# Editing a minibinder against a T9SS type A sorting domain-containing protein

The target was a T9SS type A sorting domain-containing protein from a Flavobacteriales bacterium.

Target sequence: MQSGVYIYPNPIKENVTIRINNFNGNIQTEVYDLIGHRLQSTNETTFSLQDYAIEIYILKVAYGDKLQEVKVIKQ

Starting binder: SERALITKLEALFEMFGMSPEAARAFQDEVLREARRRFPDGDYRKVSKELVDRIVAKYADDIDGPELFAELLFNAPKNL

Modelled complex:
Amino acid sequence: MQSGVYIYPNPIKENVTIRINNFNGNIQTEVYDLIGHRLQSTNETTFSLQDYAIEIYILKVAYGDKLQEVKVIKQ
Amino acid sequence: SERALITKLEALFEMFGMSPEAARAFQDEVLREARRRFPDGDYRKVSKELVDRIVAKYADDIDGPELFAELLFNAPKNL
Repeated sequence: MQSGVYIYPNPIKENVTIRINNFNGNIQTEVYDLIGHRLQSTNETTFSLQDYAIEIYILKVAYGDKLQEVKVIKQ
Repeated sequence: SERALITKLEALFEMFGMSPEAARAFQDEVLREARRRFPDGDYRKVSKELVDRIVAKYADDIDGPELFAELLFNAPKNL
């Protein structure tokens, strides 16, 4: 029914998972701080923020020809 | 800097569901206190007590005010 990008858990303690309904292709995710520094880039659907400070981060999720920005909290 | 603080406040308001009225009042108070206490624009010395005091005034308008305060307190140190 609803297509979209789901990112969990949020807040994130260590690992974060990205799921996209109705999509079977590759996913590329970049993690940014609020001032625009890119902190990591990954093609994994589950990856670690273990060493990140408690803060708000921006995940830019590229899939197919689409890009979704989602704010997440690391705790 | 004040711009970085405003950017952080805007992200917090979006993520924690504050009404526009409460968000405006909170931002006005935070900026007033920041300018008064840190006229050079360097907020890294902000006390946790000050942050907690301002957040407590708006706690009924914030979903999860303890985490909100922690994120606000850490912002100058991370930016």

All structures and outcomes here were computed, and none was measured experimentally.

## T7I

Once T7I went in, the starting design was outperformed in predicted binding. In the binder's first helix, Thr7 had only grazed target Leu34, whereas Ile7 packed against it. Trading a hydroxyl for more hydrocarbon probably suited this nonpolar loop residue. The edit was carried forward.

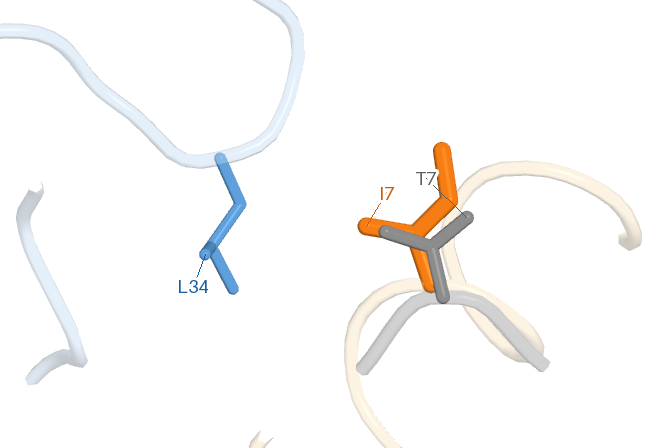
T7I beside target Leu34, with the old side chain in gray, the new one in orange and the target in blue. The close-ups each come from a single predicted structure, whose polar contacts are dashed; only those that persist from model to model count as bonds in the text.

## A4V and E70K

Together, A4V and E70K amounted to a predicted upgrade to binding. Binder Val4 rested against target Ile35, which alanine had scarcely reached. In the fourth helix, Lys70 lay against target Ile54 as glutamate had. Binder Asn78 gained a hydrogen bond to that isoleucine's backbone, while binder Leu71 lost contact with target Ile56.

Fuller nonpolar packing or the reversed charge could have helped, but neither edit was tested alone. Both were kept.

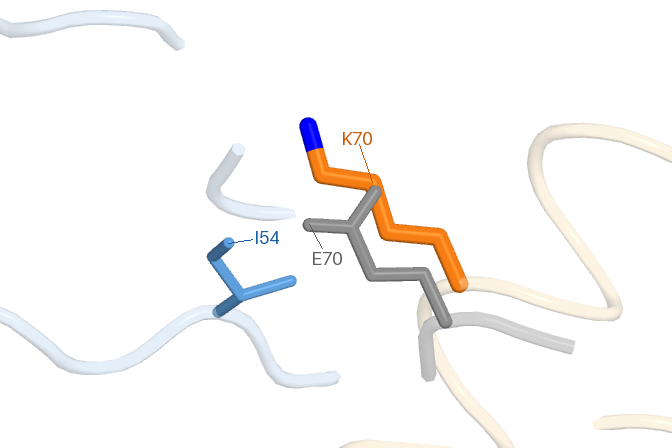
E70K beside target Ile54.

## P76F

With P76F, the binder was predicted to hold the target far more firmly. Neither proline nor phenylalanine at this fourth-helix position made lasting contact with the target. Nearby, binder Asn74 began packing against target Ile54, and binder Asn78 gave up its bond to the Ile54 backbone and settled against target Glu55.

Proline lacks the backbone NH used in helical hydrogen bonds, so removing it may have steadied the helix and positioned its neighbours better. The edit was carried forward.

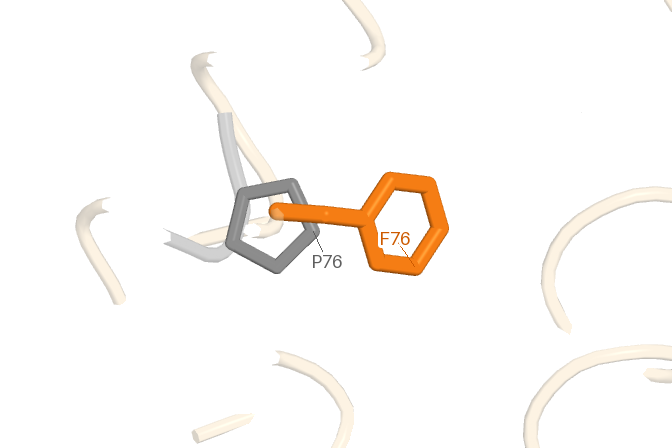
P76F, with no target residue near enough to draw.

## K8H and M15Y

The K8H and M15Y variant showed greatly reduced predicted binding. Binder His8 still touched target Leu34, but offered target Glu55 a hydrogen bond in place of lysine's salt bridge. Binder Met15 had spanned target Ile56, Lys71, Val72 and Ile73. Tyrosine added a hydrogen bond to target Asn10 but let go of Ile56 and Val72. Binder Ala11 also lost target Ile56, and binder Asn78 lost its packing and hydrogen bond with target Glu55.

Weaker charge pairing, a rigid ring replacing a flexible chain, or both may have been responsible. Neither edit was kept.

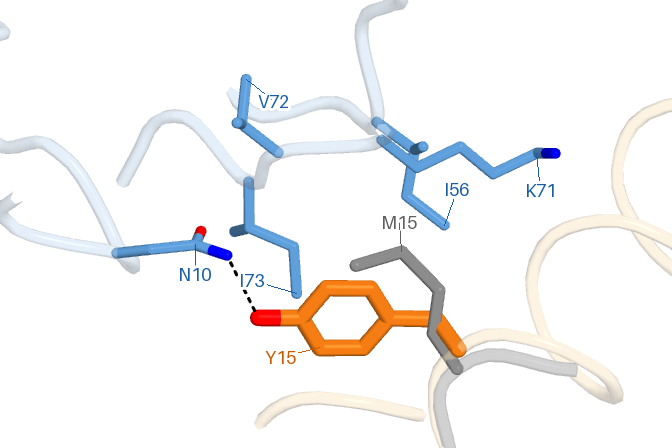
M15Y among target Asn10, Ile56, Lys71, Val72 and Ile73.

## K8P

Engineered into the best design so far, K8P sharply loosened predicted binding. Binder Lys8 had leaned on target Leu34 and paired with target Glu55, whereas the variant could not be placed reliably on the target. Proline removed the positive charge and probably distorted the first helix as well. Lysine stayed.

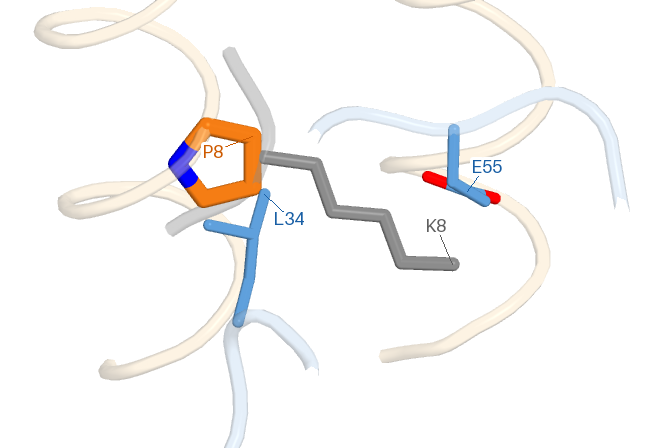
K8P with target Leu34 and Glu55.

## G64N

When G64N was introduced, the best design so far was roughly matched in predicted binding. Neither residue at this binder loop position consistently touched the target, which may explain the indifference. The edit was not adopted.

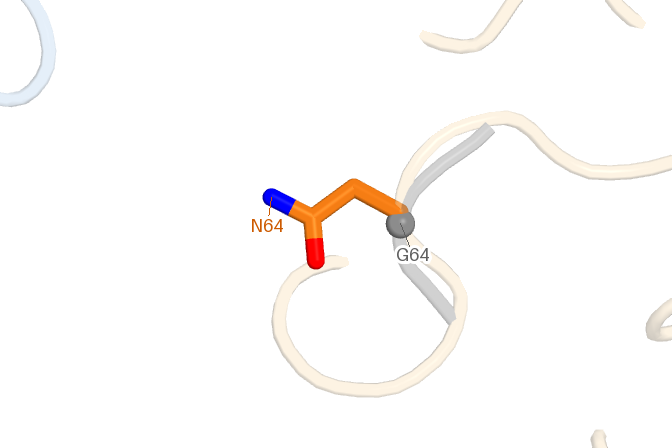
G64N, with no target residue within drawing range.

## A11E

A11E came out as a predicted downgrade to binding. On the binder's first helix, Ala11 had nestled among target Leu34, Ile56 and Lys71. Glutamate formed a salt bridge with that lysine but lost the isoleucine. The new charge pair apparently did not repay the cost of a longer, charged side chain in a largely nonpolar spot. Alanine stayed.

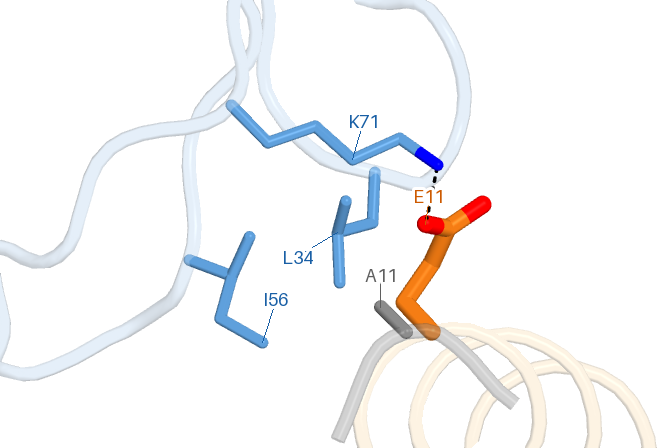
A11E among target Leu34, Ile56 and Lys71.

## I7T and A11V

With I7T and A11V, the modelled binder held the target less firmly. Binder Thr7 again only brushed target Leu34. Binder Val11 kept alanine's partners, and binder Leu71 gained contact with target Ile56. Undoing the earlier gain at position 7 plausibly contributed, while valine's own effect could not be separated. Both edits were dropped.

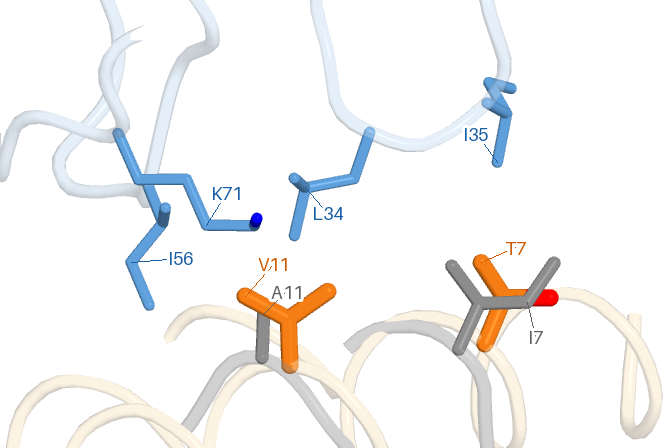
A11V and I7T with target Leu34, Ile35, Ile56 and Lys71.

## A11L and L71I

The A11L and L71I variant showed much weaker computed binding. No dependable bound arrangement emerged. Leucine may have crowded the space that binder Ala11 occupied. Isoleucine, which branches nearer the backbone, may have fitted poorly where binder Leu71 had met target Ile54, Glu55 and Ile73. The loss could not be assigned to either edit, and neither was kept.

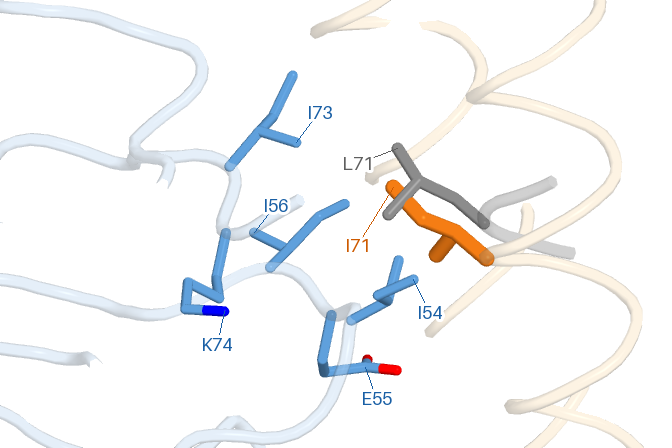
L71I with target Ile54, Glu55, Ile56, Ile73 and Lys74.

## V4I

Built into the best design so far, V4I roughly preserved predicted binding. Binder Ile4 lay against target Ile35 just as valine had, suggesting that valine already reached far enough. Valine was retained.

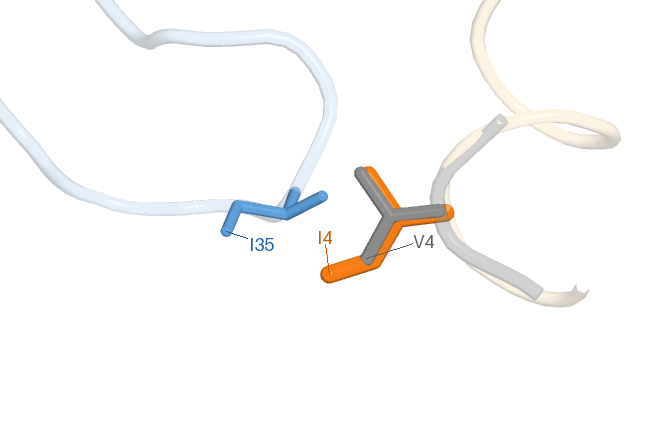
V4I beside target Ile35.

## A75E

After A75E, the best design so far remained by far the better predicted binder. In the fourth helix, Ala75 had lightly touched target Glu55, so the new glutamate brought like charges close together. Binder Asn78 lost its hydrogen bond and packing with that target glutamate, and binder Lys70 came away from target Ile54. Repulsion probably unsettled this stretch of helix. The edit was discarded.

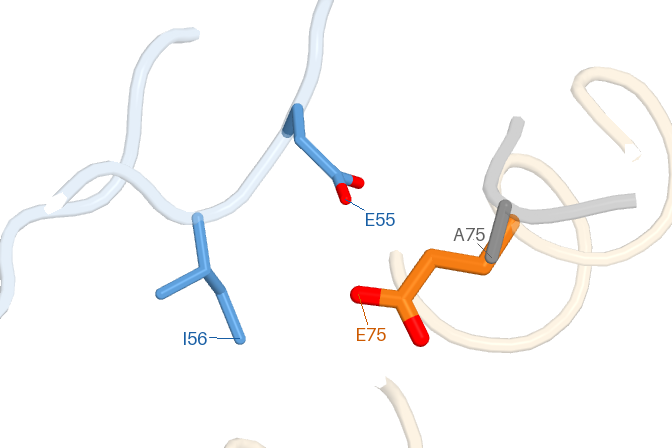
A75E near target Glu55 and Ile56.

## I7M

I7M counted as a downgrade to modelled binding. Binder Met7 contacted target Ile35 instead of target Leu34. Like threonine, it packed less well against Leu34 than isoleucine did, suggesting that covering this residue mattered more than simply being nonpolar. Isoleucine stayed.

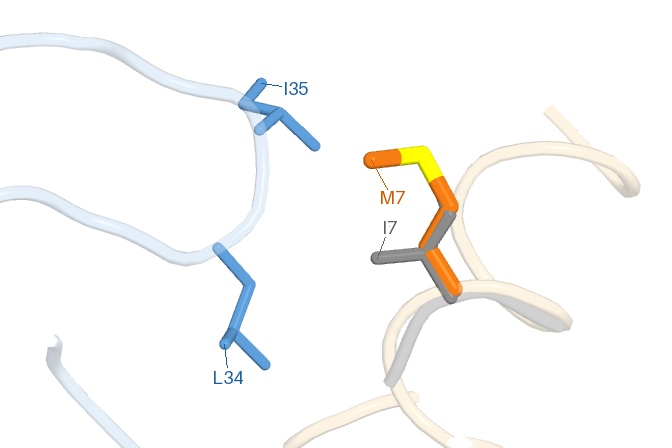
I7M beside target Leu34 and Ile35.

## E14R

With E14R, the binder was expected to hold the target less firmly. Glu14, in the binder's first helix, had formed a salt bridge with target Lys71. Arginine found no stable partner, and binder Ala11 lost contact with target Ile56. Losing the complementary charge was the likely cause. The edit was dropped.

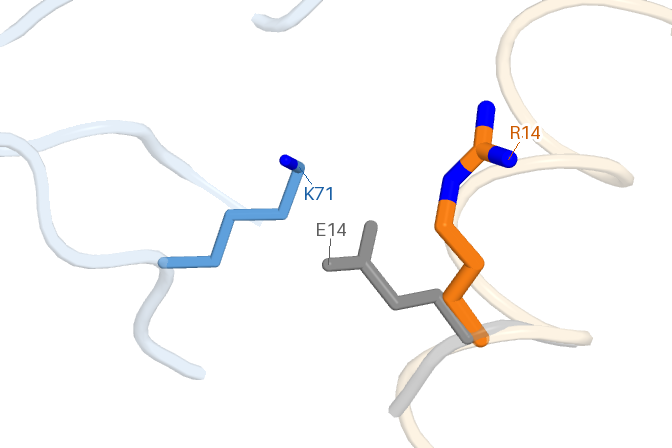
E14R near target Lys71.

## E14W and L71K

The E14W and L71K variant showed a steep fall in predicted binding. Its position on the target was too uncertain for contacts to be read. Tryptophan removed the charge that had paired with target Lys71, while lysine put a charge where binder Leu71 had met target Ile54 and Ile73. Either could have hurt, and neither was kept.

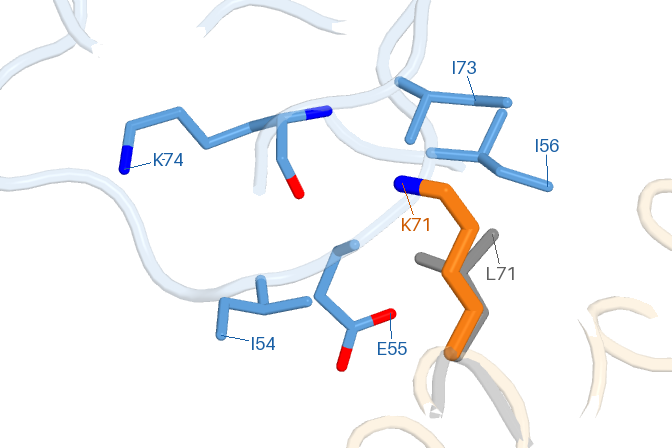
L71K, laid onto the earlier design's pose, with target Ile54, Glu55, Ile56, Ile73 and Lys74.

## A11W

Introduced into the best design so far, A11W greatly loosened computed binding. The variant yielded no convincing complex. A bulky indole probably could not fit where alanine's methyl group had sat among target Leu34, Ile56 and Lys71. Alanine was retained.

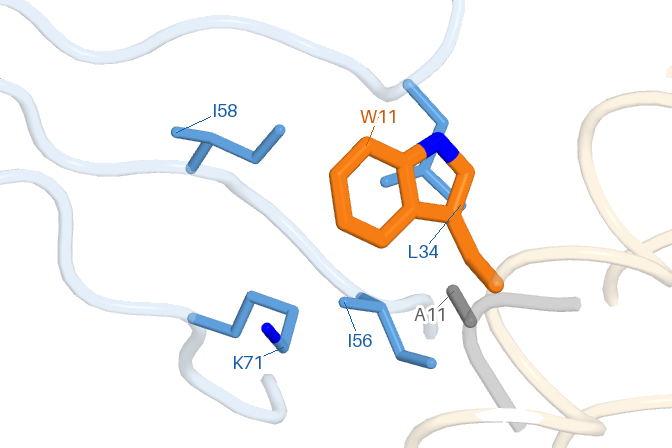
A11W with target Leu34, Ile56, Ile58 and Lys71.

## E14K

When E14K was tried, the best design so far remained the better predicted binder. The salt bridge to target Lys71 vanished, and binder Lys14 made no persistent contact in its place. As with arginine, a positive side chain seemed ill suited to facing a target lysine. The edit was set aside.

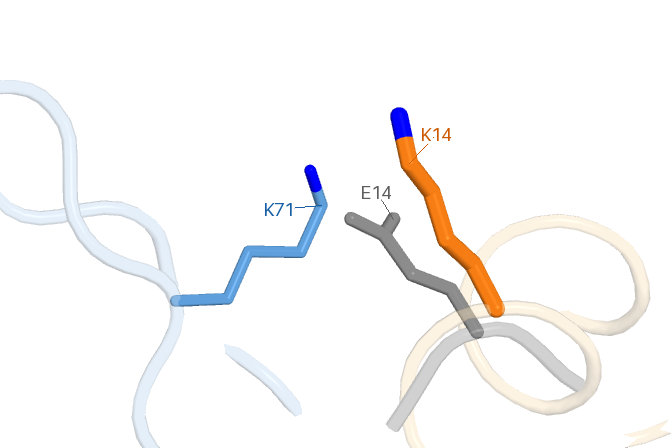
E14K near target Lys71.

## E14W

E14W alone was a predicted downgrade to binding. Binder Trp14 packed against target Lys71, but this apparently could not replace the salt bridge. The loss was milder than with E14W and L71K together, implying that lysine at binder position 71 had added harm of its own. Glutamate stayed.

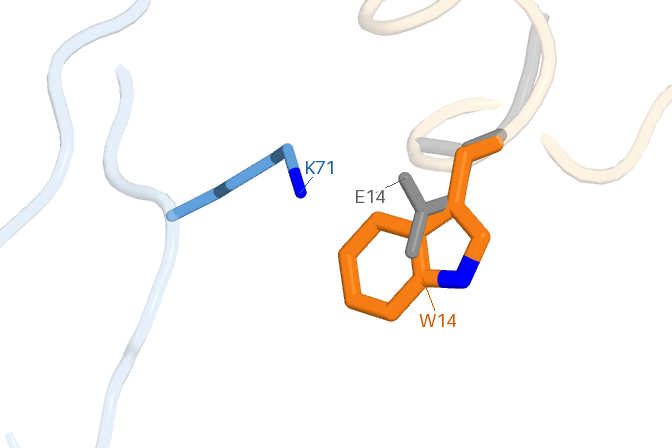
E14W beside target Lys71.

## A4V, T7I, E70K and P76F combined

The best design overall carried these four edits and was predicted to bind far better than the starting design.

Final binder: SERVLIIKLEALFEMFGMSPEAARAFQDEVLREARRRFPDGDYRKVSKELVDRIVAKYADDIDGPELFAKLLFNAFKNL

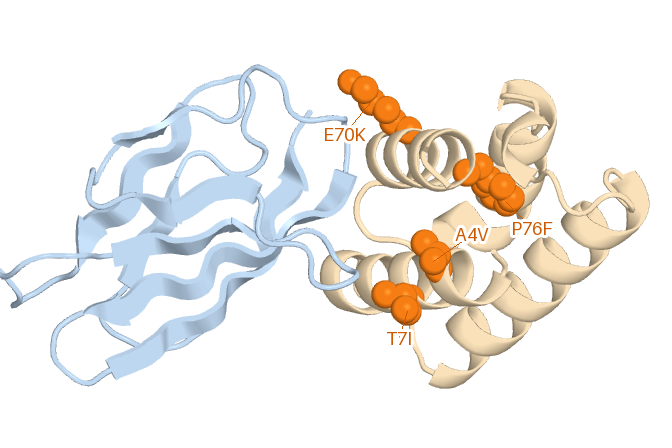
The final complex, with the target in pale blue, the binder in pale orange and side chains that differ from the start as orange spheres.

The predictions favored a binder whose first and fourth helices covered the target's nonpolar Leu34, Ile35, Ile54, Ile56 and Ile73 while complementing nearby charges. On the first helix, that meant valine or isoleucine at position 4, isoleucine at 7 and a small alanine at 11. Binder Lys8 paired with target Glu55, and binder Glu14 with target Lys71. Binder Leu12, Met15 and Phe16 supplied further nonpolar packing, though none was varied alone.

On the fourth helix, the predictions favored keeping nonpolar Leu71, with Lys70, Asn74 and Asn78 lying along target Ile54 and Glu55. They also favored phenylalanine over proline at 76, probably for the helix's shape. They disfavored proline at binder position 8, bulk or negative charge at 11, loss of the acid at 14, an acid at 75 beside target Glu55 and, by inference, lysine at 71.